# Fitting a minibinder to a KTSC domain protein

An aspartate lies on a strand of the target, just past a loop that mixes an arginine with greasy side chains. The target is a KTSC domain-containing protein from Actinomycetes, and its partner is a 92-residue minibinder. The structures here are modeled, and every effect on binding is a prediction drawn from them.

Target sequence: MDFQDLAVDRERRFSLGRETTTEQFYLSIPVALRLVDAEEYYRLTPEEFSRFREDPEAAGRLADRCRQRLEDPRLLVAPGPERGVG

Starting binder: SVDELIEAARSYLEANRPRLQGEKYKPGGRPVYFTDRSRDALLEEIRRAVEDEEGSLDEVFREIESYPSEELEPFFREFKRFVERLERELNR

Predicted structure:
């Protein structure tokens, strides 16, 4: 997988991009593990991606749901056993 | 002293900041990277491992080595050896 960020919102702490191998759009959030940092990538439809590029408040609400682990079915990479805090 | 060990380890990490900052994740696993937060957390765990008779540097480094990153793995292998040398000197 090759994740390419297309937009970064530092205030709301998410990124929007495309995984170039599958051409899958995503929203990602930073996650603090105990000794390193990581990213969690959540699939988006092309329609969601287009909307979120124009509406960062809507993207931020999805990012908040992701941090609450309410969007796990969207995950592109399974989290490890020590998942960390978004 | 333990304080001197931690400051030497911190200086080692700071001297290697370009290798640690802005690193890209690699395919085949969870993308990971190392930040100022991660650095401070690691140094705190090293201090605890060195100060506590039940603490273990092996466990700290086993945890950090468990995260897949082809760019960071060689660095942390080198860093582990450096810290282990410092610990042996402290226990001399």
């Amino acid at each position: 997988m090759d994740f390419q960020d297309l937009a970064v919102d530092r205030e709301r702490r998410f990124s929007l991009g495309r995984e170039t191998t599958t051409e899958q759009f995503y929203l990602s959030i930073p996650v603090a593990l105990r000794l390193v940092d990581a990213e969690e990538y959540y699939r988006l439809t092309p329609e969601e991606f287009s909307r979120f590029r124009e509406d960062p408040e809507a993207a931020g609400r999805l990012a908040d749901r992701c941090r609450q682990r309410l969007e796990d079915p969207r995950l592109l990479v399974a989290p490890g056993p020590e998942r960390g805090v978004g | 002293s333990v304080d001197e060990l931690i400051e030497a380890a911190r200086s080692y990490l700071e001297a290697n900041r370009p290798r640690l900052q802005g690193e890209k994740y690699k395919p085949g696993g969870r993308p990971v990277y190392f930040t100022d937060r991660s650095r401070d957390a690691l140094l705190e765990e090293i201090r605890r491992a060195v100060e506590d008779e039940e603490g273990s540097l092996d466990e700290v480094f086993r945890e950090i080595e468990s995260y897949p990153s082809e760019e960071l793995e060689p660095f942390f292998r080198e860093f582990k050896r450096f810290v282990e040398r410092l610990e042996r000197e402290l226990n001399r």

That aspartate is the target's D37, and the loop spans L33 to V36. All mutations are in the binder. Each candidate is built on the running best and replaces it only by outperforming it.

## 1. Y33G

Binder Y33 pairs its backbone with target D37, lies against D37, A38 and E39, and hydrogen-bonds to the last two. Our model estimates that Y33G diminishes binding. No reliable pose emerges, perhaps because glycine both removes the ring and loosens the backbone.

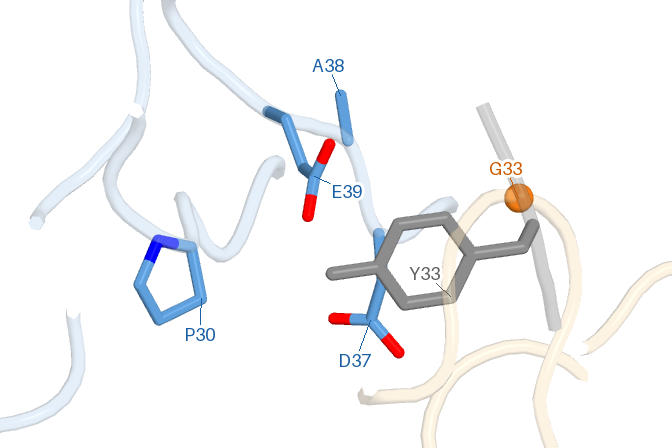
Y33G near target D37, A38 and E39, with the old side chain gray, the new one orange and target residues blue. Here and below, any dashes link polar atoms that lie close in one sampled model; only those that persist from model to model count as bonds in the text.

## 2. P27L + S38M

Binder P27 grazes target M1, while S38 rests on V36 and hydrogen-bonds to D37. Think of P27L + S38M as a predicted downgrade. The complex cannot be modeled with confidence. Methionine lacks serine's hydroxyl, though either mutation could be responsible.

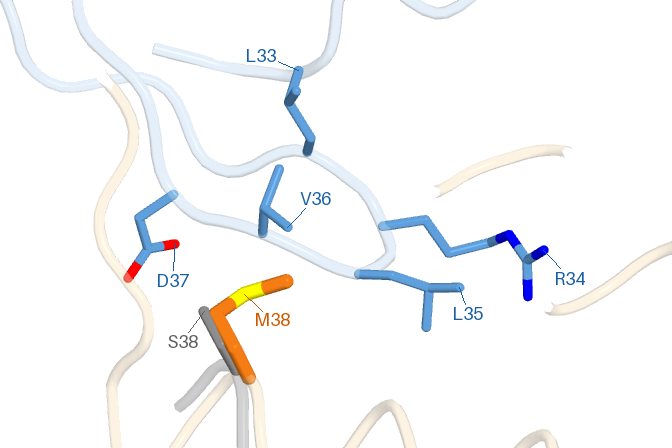
S38M beside target V36 and D37.

## 3. K26R + E63Y + R77K

Binder K26 and R77 have no lasting target contacts. E63 forms a salt bridge with target R34 and touches L35, but sits near the like-charged E82. With these mutations in place, the binder is predicted to far outbind the running best, and all three are kept.

Y63 lies against target R34, L35 and E82, hydrogen-bonding to E82 and the R34 backbone. Replacing a repulsion with a hydrogen bond plausibly helps, but the other mutations may contribute.

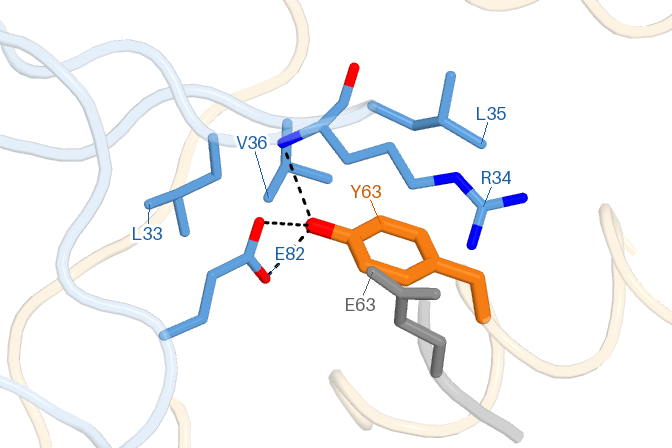
E63Y among target R34, L35 and E82.

## 4. P31T + T35S

Binder P31 leans on target Y41, and T35 touches and hydrogen-bonds to D37. When it comes to P31T + T35S, predicted binding gets much better, and both carry forward.

T31 pairs its backbone with target E39 and hydrogen-bonds to Y41, while S35 holds D37 through both backbone and side chain. Unlike proline, threonine has a backbone NH to offer a strand. Fuller backbone bonding probably explains the pair's gain.

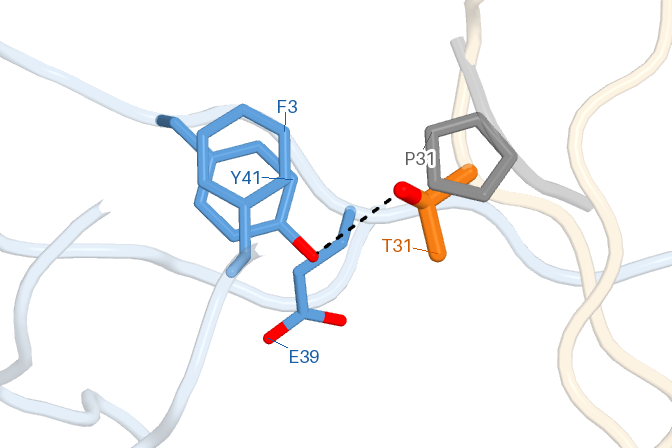
P31T beside target F3, E39 and Y41.

## 5. S38A + Y67K

Binder S38 touches target V36 and hydrogen-bonds to V36 and D37. Y67 covers L33 and V36 and hydrogen-bonds to E82. Here is what S38A + Y67K does in the model: it lowers affinity.

K67 gains a salt bridge to target E82, but A38 makes no hydrogen bonds, and binder R30 loses several contacts. One new charge pair seems insufficient compensation.

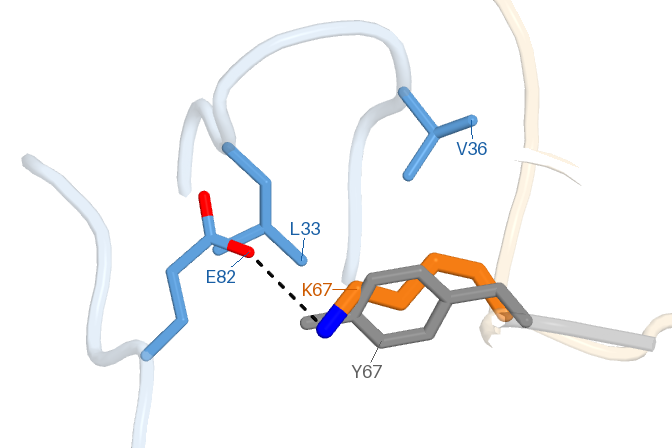
Y67K near target L33, V36 and E82.

## 6. V32F

Binder V32 rests on target V36. Our model estimates that V32F boosts binding, so it joins the running best. The ring reaches target A38 as well, and binder F34 now meets V36. Broader nonpolar coverage likely outweighs the contacts that binder R30 and T31 give up.

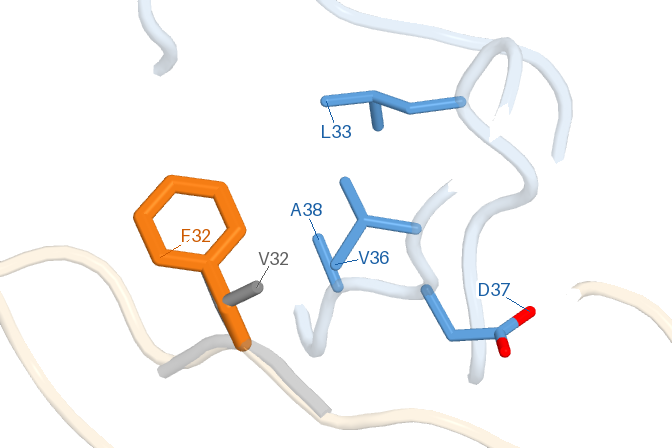
V32F beside target V36 and A38.

## 7. Y33L + S38R + L42R

Binder Y33 lies along target D37 and A38, S38 contacts V36 and D37, and L42 touches L35. Think of this trio as a major predicted downgrade. No dependable pose results. Two long, charged side chains may fit poorly against the greasy loop, but the loss of the tyrosine could also matter.

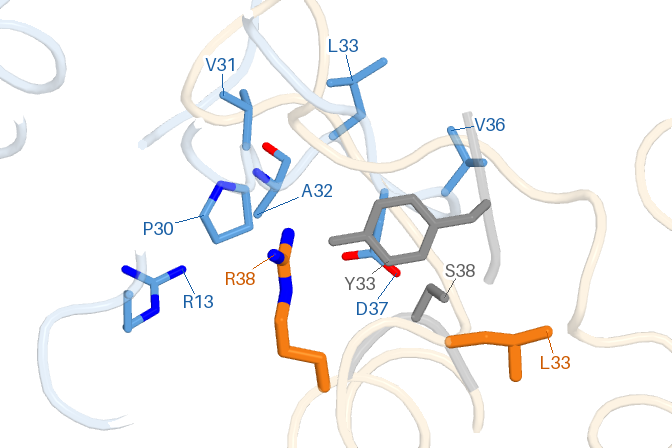
Y33L + S38R, overlaid on the earlier pose, near target P30, V36 and D37.

## 8. R30K + R37H + S38Q

Binder R30 touches target P79 and G80 and hydrogen-bonds to the E82 backbone. Binder R37 rests on target A32, bonds to the L33 and V36 backbones and forms a salt bridge with D37, which S38 also holds. With all three replaced, the binder is expected to fall far short of the running best. Its placement becomes uncertain, possibly because the network around target D37 is disrupted.

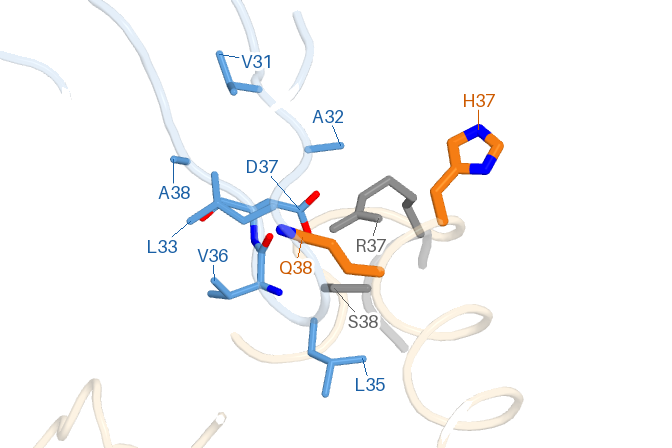
S38Q + R37H, overlaid on the earlier pose, near target A32, V36 and D37.

## 9. R37G

Binder R37 links the target's loop backbone to its D37. As for R37G, predicted binding gets much worse. Glycine makes no persistent contact, and binder F34 and S38 slip off target V36. The arginine appears to brace its neighbors as well as supplying bonds.

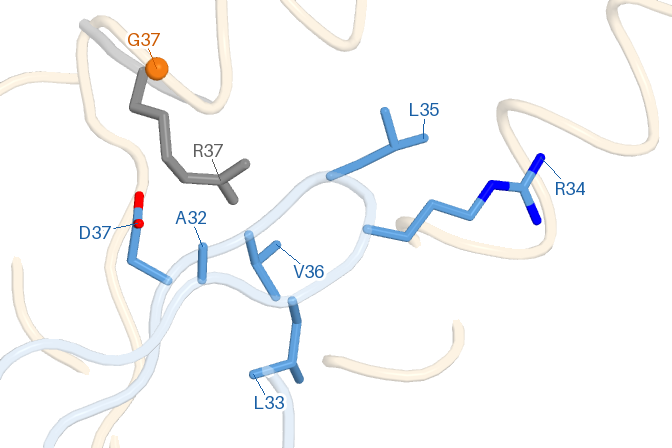
R37G facing target A32, L33, V36 and D37.

## 10. Y33R + F34Y + Y67K

Binder Y33 lies on target D37 and A38, F34 on V36, and Y67 on L33 and V36, with a hydrogen bond to E82. Here is the modeled effect of these mutations: affinity drops steeply.

R33 keeps the backbone pairing and gains a salt bridge to target E39, but loses the ring's packing. Y34 disengages, and K67 retains only target V36. Again, a new charge pair apparently cannot repay the losses.

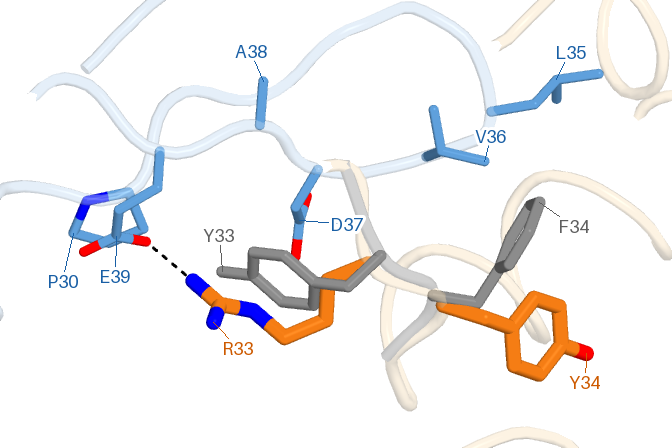
Y33R + F34Y near target V36, D37, A38 and E39.

## 11. Y63W

Binder Y63 both touches and hydrogen-bonds to target R34 and E82, and also meets L35. Our model estimates that Y63W greatly diminishes binding. Tryptophan spreads across target L33 through V36 but makes neither hydrogen bond, suggesting that tyrosine's hydroxyl is worth more than extra surface.

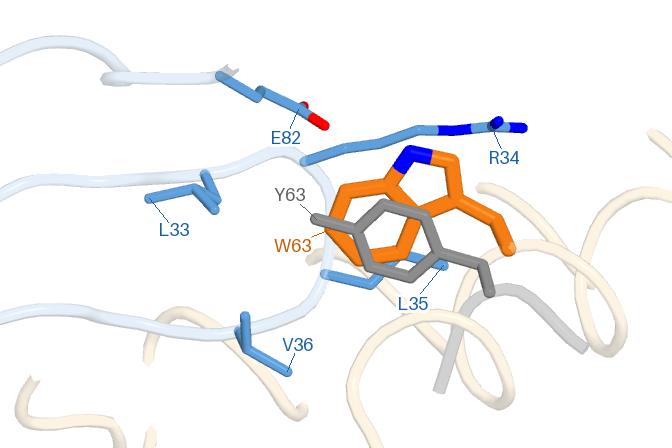
Y63W among target L33 to V36 and E82.

## 12. R30Y + F32Y

Binder R30 reaches target P79, G80 and E82, while F32 covers V36 and A38. Think of R30Y + F32Y as a large predicted step down.

Y30 shifts to target A38, E40, V77 and P79, hydrogen-bonding to E40. Binder Y32, F34 and S38 all lose touch with target V36, and uncovering that valine may be the main cost.

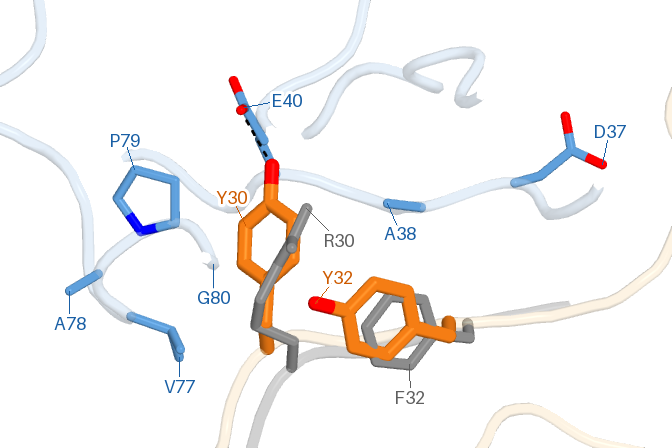
R30Y + F32Y near target A38, E40, V77 and P79.

## 13. R37I + A41I

Binder R37 bonds to target D37 and the loop backbone, whereas A41 only brushes R34 and L35. With R37I + A41I in place, the binder is predicted to trail the running best badly. No convincing pose is found. Isoleucine cannot supply arginine's polar bonds, and added bulk at 41 may compound the problem.

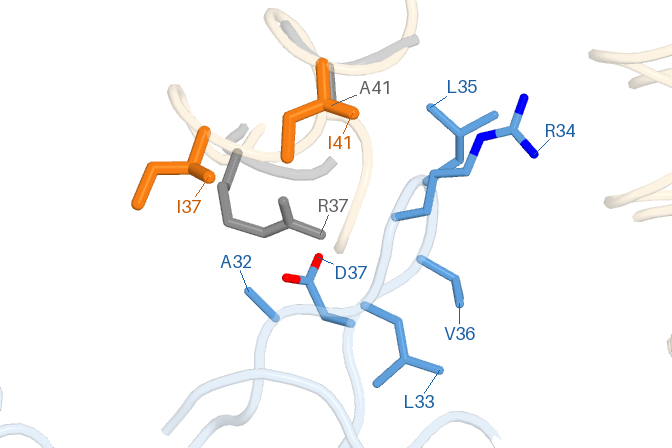
R37I + A41I, overlaid on the earlier pose, facing target A32 to D37.

## 14. R37K

Binder R37 combines a salt bridge to target D37 with hydrogen bonds to the L33 and V36 backbones. When it comes to R37K, predicted binding gets far worse. Lysine keeps none of these and ends up near the target's positive R13. Charge alone seems inadequate: arginine's flat guanidinium group can serve several acceptors at once.

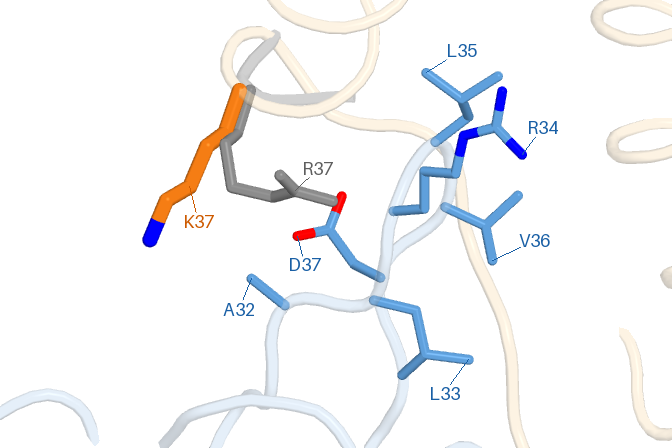
R37K near target L33, V36 and D37.

## 15. R37D + E59L + Y63D

Binder R37 pairs with target D37, E59 forms a salt bridge with R34, and Y63 spans R34, L35 and E82. Here is what the three mutations do to computed affinity: they cut it sharply. The pose is unresolved. The new aspartates would face the target's acidic D37 and E82, so repulsion probably adds to the lost bonds.

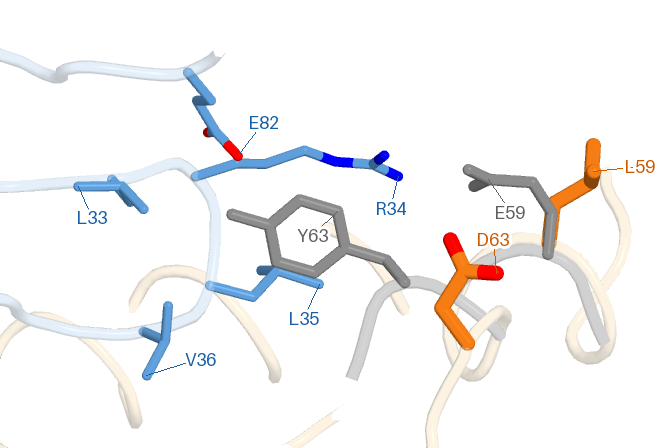
Y63D + E59L, overlaid on the earlier pose, near target R34, L35 and E82.

## 16. R26I

Binder R26 has only glancing contact with target M1, F3 and Y41. Our model estimates that R26I weakens binding severely. Isoleucine finds no steady partner, while binder R30 loses target G80 and E82, and binder E45 stops packing against R34. The direct contacts at 26 do not explain so large an effect.

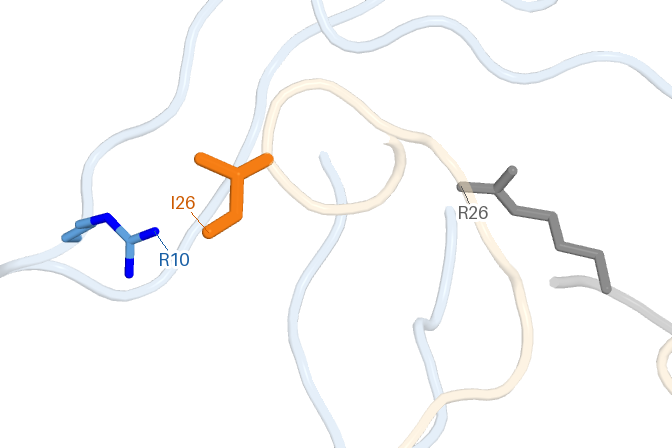
R26I, with the earlier binder overlaid on the new pose, near target R10.

## 17. R26Y

The same binder arginine skims target M1, F3 and Y41. Think of R26Y as a substantial predicted downgrade. Tyrosine also fails to engage, and binder R30 again releases target G80 and E82. R26 may support the binding loop indirectly.

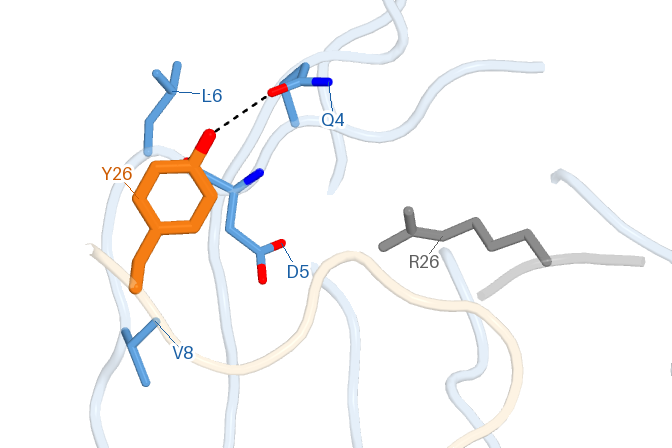
R26Y, with the earlier binder overlaid on the new pose, near target Q4, D5, L6 and V8.

## 18. Y63I

Binder Y63 bridges the target's R34 and L35 to its E82. With Y63I in place, the modeled binder greatly underperforms the running best. Isoleucine still touches target R34 and L35 but misses E82 and makes no hydrogen bonds. As with tryptophan, packing alone seems insufficient.

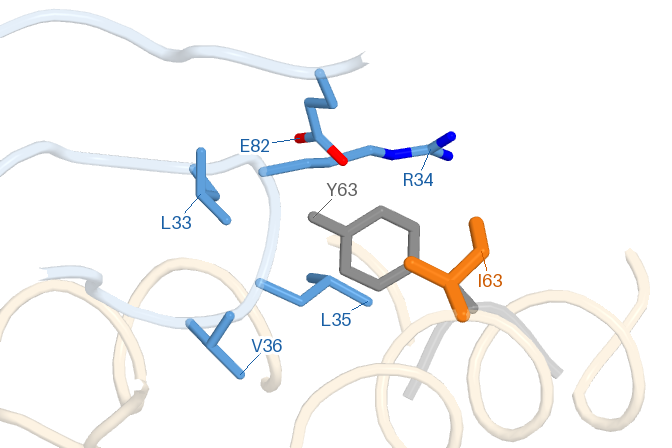
Y63I near target R34, L35 and E82.

## 19. F32L + L42R

Binder F32 covers target V36 and A38, and L42 rests on L35. As for F32L + L42R, predicted binding gets much worse. R42 keeps target L35 and adds a hydrogen bond to its backbone, but L32 retains only A38. Thinner coverage of V36, a charge beside L35, or both could be responsible.

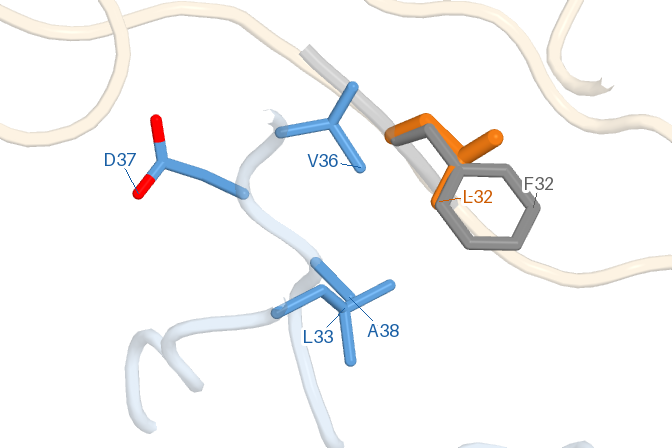
F32L near target V36 and A38.

## What this target wants

The best design comes from candidate 6 and carries K26R + P31T + V32F + T35S + E63Y + R77K. Its interface is modeled with confidence, and it is predicted to bind far better than the start.

Final binder: SVDELIEAARSYLEANRPRLQGEKYRPGGRTFYFSDRSRDALLEEIRRAVEDEEGSLDEVFRYIESYPSEELEPFFKEFKRFVERLERELNR

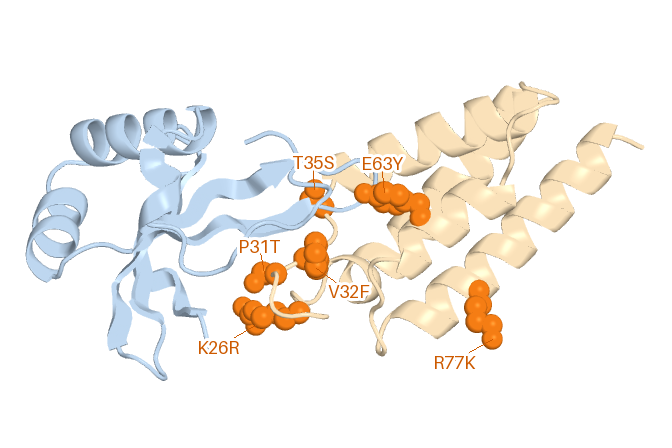
The final complex, with the target pale blue, the binder pale orange and side chains that differ from the start as orange spheres.

The predictions favor a binder loop that pairs with the target's strand, through T31 to target E39 and Y33 to target D37. Around that aspartate they favor arginine at binder 37, which also grips the target's loop backbone, and small hydroxyl side chains at 35 and 38.

The greasy patch formed by target L33, L35, V36 and A38 appears to want nonpolar cover from binder F32, F34, L42 and Y67. Tyrosine is preferred at binder 63, where it hydrogen-bonds to both target R34 and E82. Binder E45 and E59 complement target R34, and binder R30 reaches the loop around P79. Several of these preferences rest only on combined mutations or modeled contacts.

The predictions argue against replacing binder R37, even with lysine, removing the hydroxyl at 63, uncovering target V36, or trading aromatic packing for a salt bridge. They also favor keeping binder R26, although it scarcely meets the target.